# Tuning a nanobody against a Ligilactobacillus bacteriocin immunity protein

The target was a bacteriocin immunity protein from Ligilactobacillus: MEEKITENEIVRESYNFILDSSITDNERKAFINFKNSLGVGTEFSSALLDLSGDLRQIAVKNISKHVGLTPNVSEFYQKIVNYGQIKLNWARGLASYGMLF

The starting nanobody, numbered sequentially along its chain, was: EVQLVESGGGLVQPGGSLRLSCAASGFTLNPNVSIGWVRRAPGKGEELVAYLEIGSGYTDYADSVKGRFTISADISKNTAYLQMNSLRVEDTAVYYCAKINLYSSDNFEHWGQGTLVTVSS

All structures and binding outcomes here were predicted computationally, not measured.

## Step 1: Y58D

Swapped into the starting design, Y58D severely impaired predicted binding. In the binder's CDR2, Y58 had rested against target R56 and hydrogen-bonded to target Q57. The aspartate variant could not be placed reliably. An acid near an arginine sounds attractive, but it probably could not replace the broad surface of a ring. The start remained the working design.

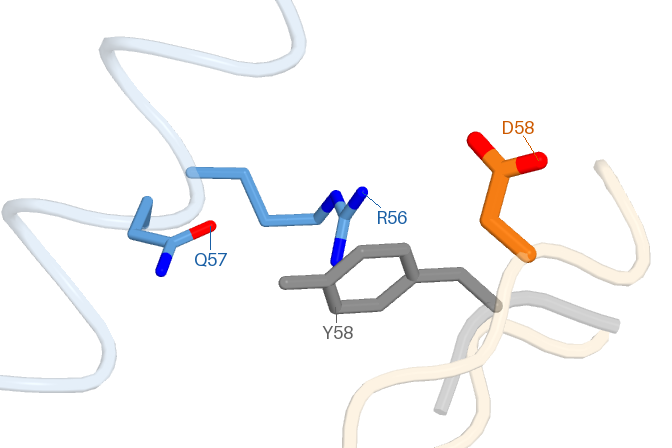
Y58D beside target R56 and Q57, with the old side chain gray, the new one orange and target residues blue. These views use one predicted model apiece and draw its polar contacts as dashes; the text goes by what most predictions agree on, which may be fewer bonds.

## Step 2: Y103G

The Y103G variant, set against the working design, was a weaker predicted binder. Y103, in CDR3, had made a backbone hydrogen bond with target S74 and lain against target Y77 and Q78. Glycine gave no trustworthy pose. It removes the side chain and loosens the backbone, and either could have hurt.

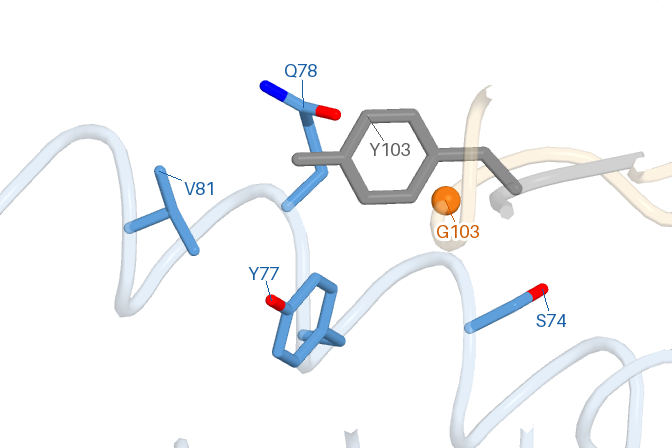
Y103G with target S74, Y77, Q78 and V81.

## Step 3: S105T

Variant S105T behaved in the predictions much like the working design. This CDR3 serine only grazed target H66, V67 and G68, and threonine just brushed G68. The extra methyl group apparently had little to engage, and the serine stayed.

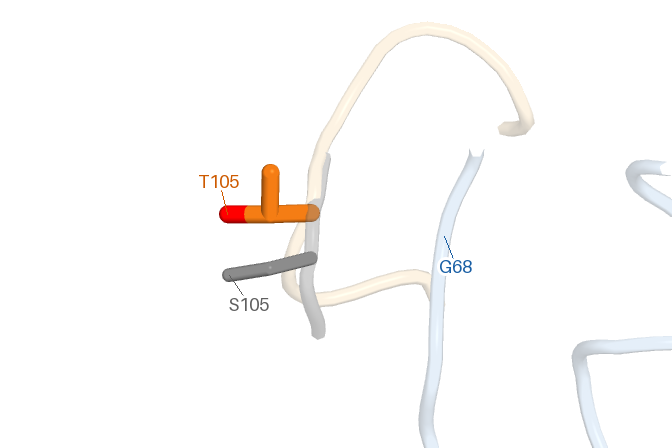
S105T near target G68.

## Step 4: Y103H

The Y103H variant's computed affinity sank below that of the working design. No dependable pose emerged to show what became of the contacts with target S74, Y77 and Q78. Histidine keeps an aromatic ring, but perhaps one too small and polar to stand in for tyrosine here.

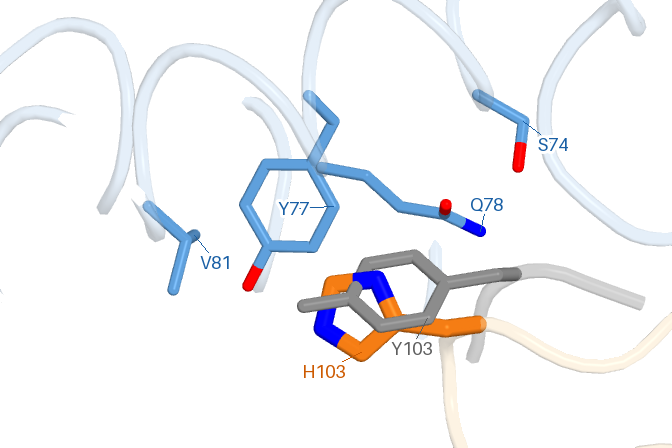
Y103H alongside target S74, Y77, Q78 and V81.

## Step 5: S56D+F108I

Swapped in together, S56D+F108I greatly boosted predicted binding. In CDR2, binder S56 had hardly reached target R56, whereas aspartate formed a salt bridge with it, joining the one from binder E53. In CDR3, F108 had contacted target I63 and H66, and the smaller isoleucine kept only I63. Elsewhere, binder S105 gained a backbone-to-backbone hydrogen bond with target G68, while binder L48 lost its backbone hydrogen bond to target S64.

The new charge pair, a better-seated CDR3 or both could explain the gain, since neither swap was tried alone. This variant became the working design.

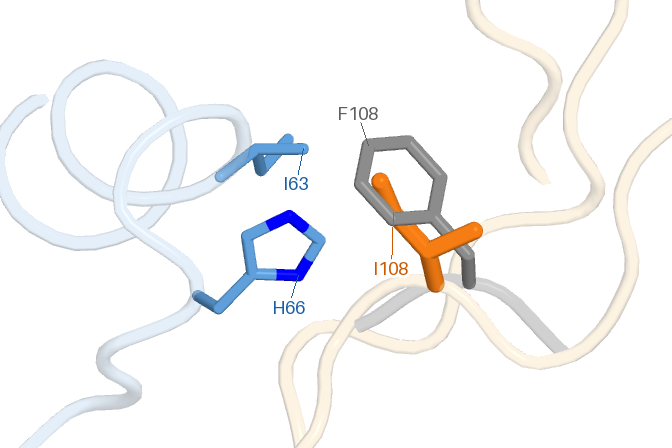
F108I with target I63 and H66.

## Step 6: G55F+Y58D

The G55F+Y58D variant was a far weaker predicted binder than the new working design. In CDR2, G55 had made no consistent target contact, while Y58 had leaned on target R56. The variant had no reliable pose. Y58D had already been damaging alone, so any further cost from the bulky phenylalanine was unclear.

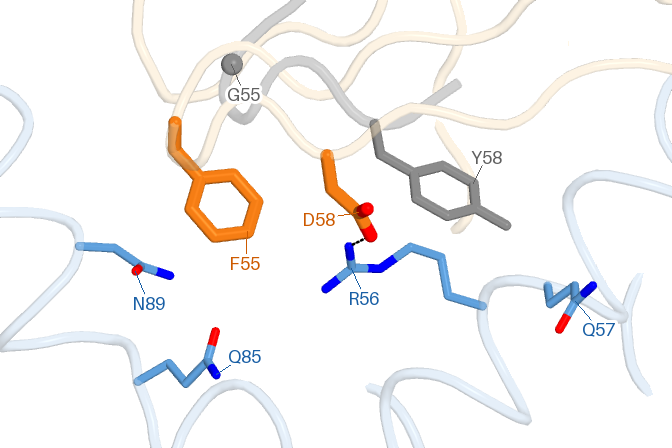
G55F+Y58D with target R56, Q57, Q85 and N89.

## Step 7: Y58N+I100W

Variant Y58N+I100W was modelled as a badly compromised binder. Binder Y58 had covered target R56, and I100 in CDR3 had sat against target I63. The replacements could not be positioned with confidence. Losing the ring at 58 and crowding position 100 were both plausible causes, and this pair did not separate them.

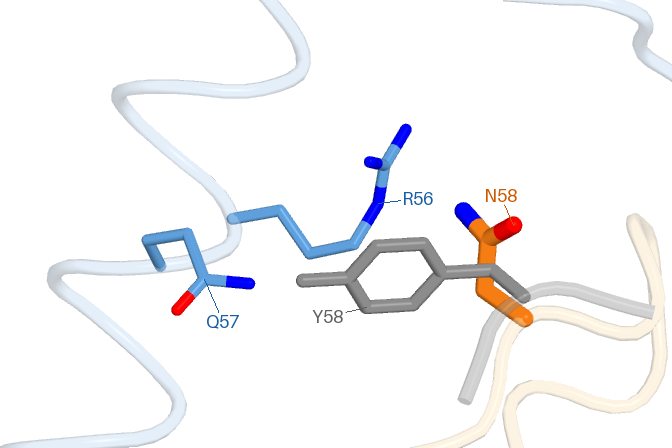
Y58N beside target R56 and Q57.

## Step 8: T28S+Y103G

The T28S+Y103G variant's expected affinity fell below that of the working design. Position 28, in CDR1, made no lasting target contact with either residue. G103 formed backbone hydrogen bonds with target S74 and Q78, but the tyrosine's packing against Y77 and Q78 was gone, as was the bond between binder S105 and target G68. Given step 2, the glycine was the likelier cause.

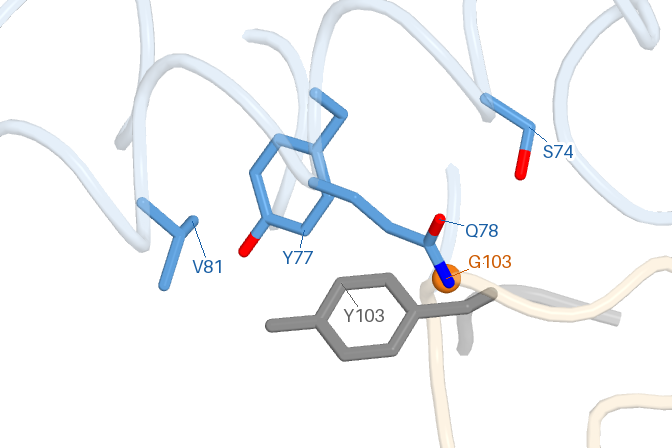
Y103G shown with target S74, Y77, Q78 and V81.

## Step 9: N107P

Swapped into the working design, N107P improved predicted binding. The CDR3 asparagine had packed against target I63 alone, while proline also reached H66 and V67 in the adjoining target loop. Binder D106 and framework W111 settled against target H66 as well.

Proline offers a compact nonpolar ring and restricts the backbone, so it may have both filled this spot and held CDR3 in a suitable shape. It was carried forward with S56D+F108I.

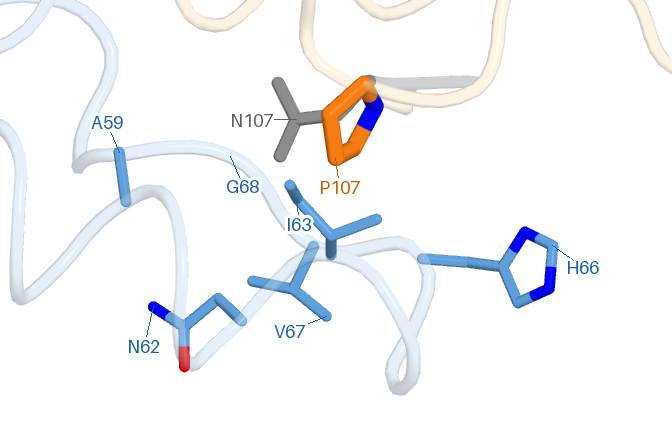
N107P among target A59, N62, I63, H66, V67 and G68.

## Step 10: I100W+P107H

Set against the updated working design, I100W+P107H was a much weaker predicted binder. Tryptophan still met target I63, as isoleucine had. Histidine gave up proline's contacts with target I63 and H66, lying against V67 and G68 and hydrogen-bonding to the G68 backbone.

The binder also shifted. Its E53, S105 and E109 made new contacts with target R56, P71 and H66, respectively. Meanwhile, binder D60 left target V60, and the hydrogen bonds from binder S105 to target G68 and binder D106 to target H66 broke. The larger side chains may have forced a poorer fit despite the new contacts.

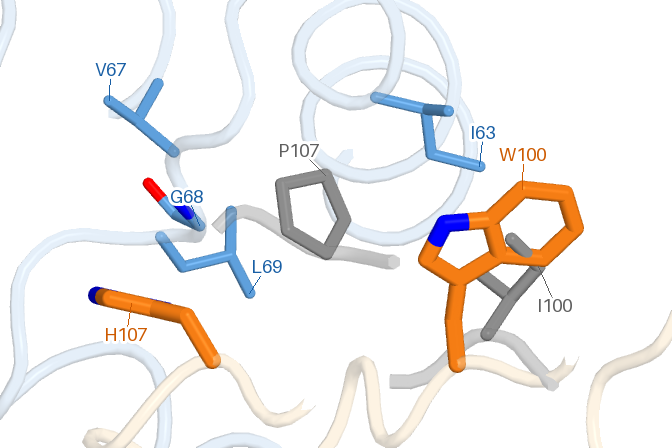
I100W+P107H with target I63, V67, G68 and L69, the old binder overlaid on the new pose.

## Step 11: I100L+P107T

Variant I100L+P107T behaved as a severely compromised binder in the predictions. Leucine preserved the contact with target I63, but threonine only skimmed target I63 and G68, losing proline's packing. Binder D106 lost its hold on target H66, and binder S105 its bond to target G68. New packing of binder E53 and L102 against target R56 did not compensate. These losses pointed toward the missing proline, though leucine's different shape could also have contributed.

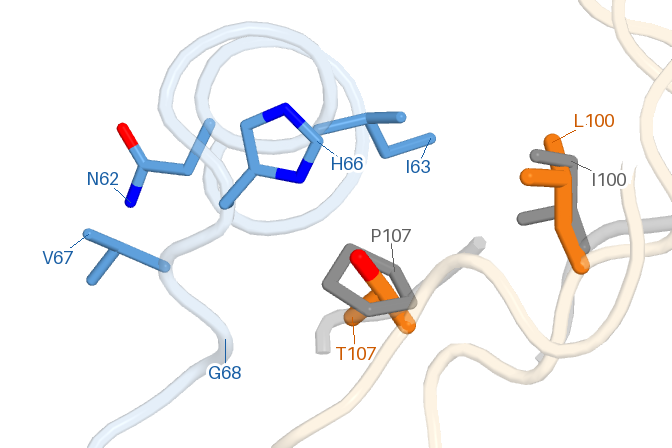
I100L+P107T with target N62, I63, H66, V67 and G68.

## Step 12: Y103R+S105G

The Y103R+S105G variant's computed affinity dropped below that of the working design. Arginine kept the backbone hydrogen bond with target S74 and the packing against Q78, but lost Y77. Glycine at binder position 105 preserved the bond to target G68, which needs no side chain. The lost contact between the two tyrosines was therefore the more likely explanation.

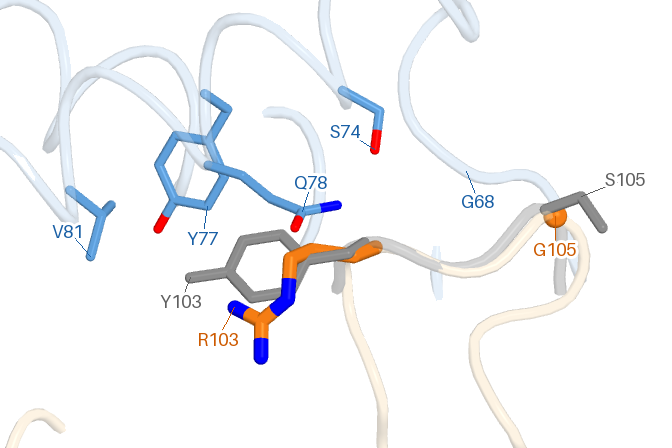
Y103R+S105G with target G68, S74, Y77, Q78 and V81.

## Step 13: Y103S

Swapped into the working design, Y103S impaired predicted binding. Serine retained the backbone bond with target S74 and the contact with target Q78, even adding a hydrogen bond to the latter. Like arginine, it missed target Y77. This single swap suggested that an extra polar contact could not repay the loss of aromatic packing.

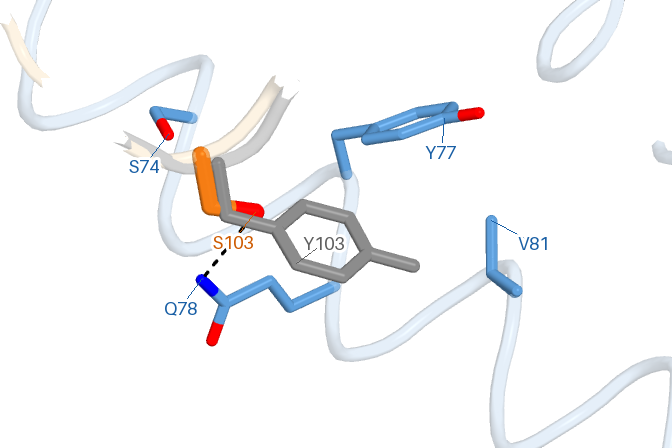
Y103S beside target S74, Y77, Q78 and V81.

## Step 14: E53D+Y58W

The E53D+Y58W variant, set against the working design, was a roughly equivalent predicted binder. In CDR2, the shorter acid kept the salt bridge to target R56, and tryptophan extended the ring's coverage from R56 to Q57 and V60. Binder D60 traded its packing against target V60 for a hydrogen bond to Q57, and binder L102 reached target R56. A larger aromatic seemed to fit, but the pair brought no net benefit and was not kept.

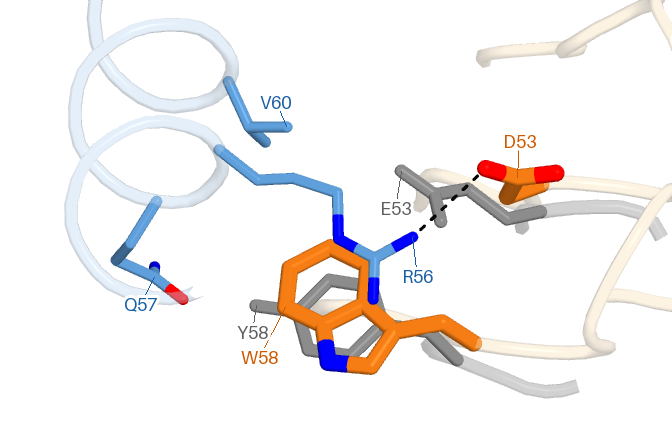
E53D+Y58W with target R56, Q57 and V60.

## Step 15: Y103A+I108F

Variant Y103A+I108F was modelled as a heavily compromised binder. Alanine held on to target S74 and Q78 but lost Y77. The restored phenylalanine touched target H66 as well as I63. The drop exceeded those seen with other swaps at 103, hinting that isoleucine suited position 108 better despite touching less, although neither swap was isolated.

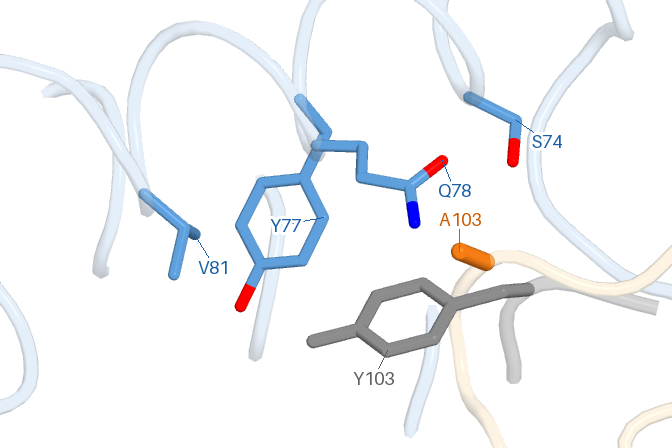
Y103A with target S74, Y77, Q78 and V81.

## Step 16: Y51I

The Y51I variant's expected affinity sank below that of the working design. In CDR2, Y51 had spanned target V60 and I63, whereas isoleucine reached only V60. Binder D60 also came off target V60 and binder D106 off target H66, although binder L102 gained contact with target R56. Hydrophobicity alone seemed insufficient without the ring's reach across the helix.

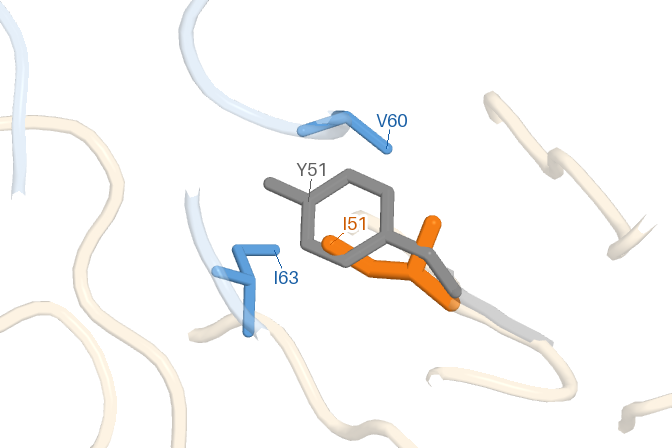
Y51I with target V60 and I63, the old binder overlaid on the new pose.

## Step 17: E53K+Y58F

Swapped into the working design, E53K+Y58F left predicted binding essentially unchanged. Phenylalanine lay against target R56 as tyrosine had, suggesting that the hydroxyl was dispensable. Lysine lost the salt bridge and scarcely touched that arginine, while binder L102 gained contact with it. The charge reversal may have been tolerated because binder D56 remained available to pair with target R56. The swaps were not adopted.

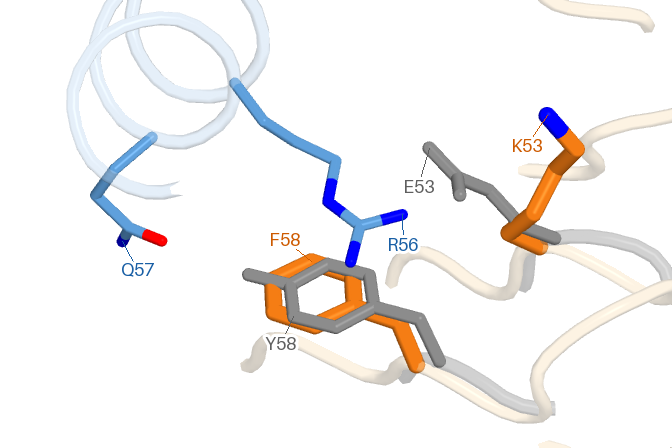
E53K+Y58F beside target R56 and Q57.

## The final design and what the target wants

The best design overall came from step 9 and carried S56D+N107P+F108I. It was predicted to bind far better than the start, with a confidently modelled interface.

Its sequence was: EVQLVESGGGLVQPGGSLRLSCAASGFTLNPNVSIGWVRRAPGKGEELVAYLEIGDGYTDYADSVKGRFTISADISKNTAYLQMNSLRVEDTAVYYCAKINLYSSDPIEHWGQGTLVTVSS

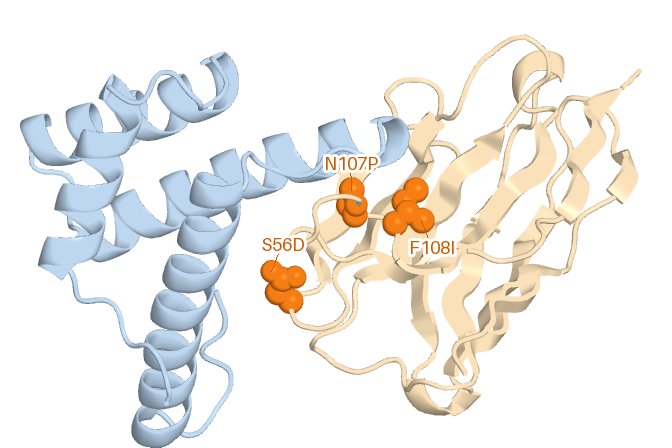
The whole final complex, with the target pale blue, the binder pale orange and side chains that differ from the start as orange spheres.

The predictions favored a close nonpolar fit around target V60 and I63. Binder Y51 and L102 spanned both, while L48, I100, P107 and I108 gathered around I63. Proline at 107 was the only swap to improve predicted binding on its own. The neighboring target loop was held at H66 by binder E46, D106, P107 and W111, and at G68 by the backbone of binder S105.

At target R56, the predictions favored an aromatic ring at binder position 58, where tryptophan and phenylalanine were both tolerated in paired swaps. Aspartate at binder 56 was favored together with isoleucine at 108, while the acid at 53 appeared negotiable. Against target Y77 and Q78, tyrosine at binder 103 outperformed every variant that replaced it.

On this computed evidence, the things to avoid were small polar residues at binder 58, losing the tyrosine at 51 or 103, and replacing I100 and P107 together. Added contacts did not reliably help, particularly when they came at the expense of well-placed packing.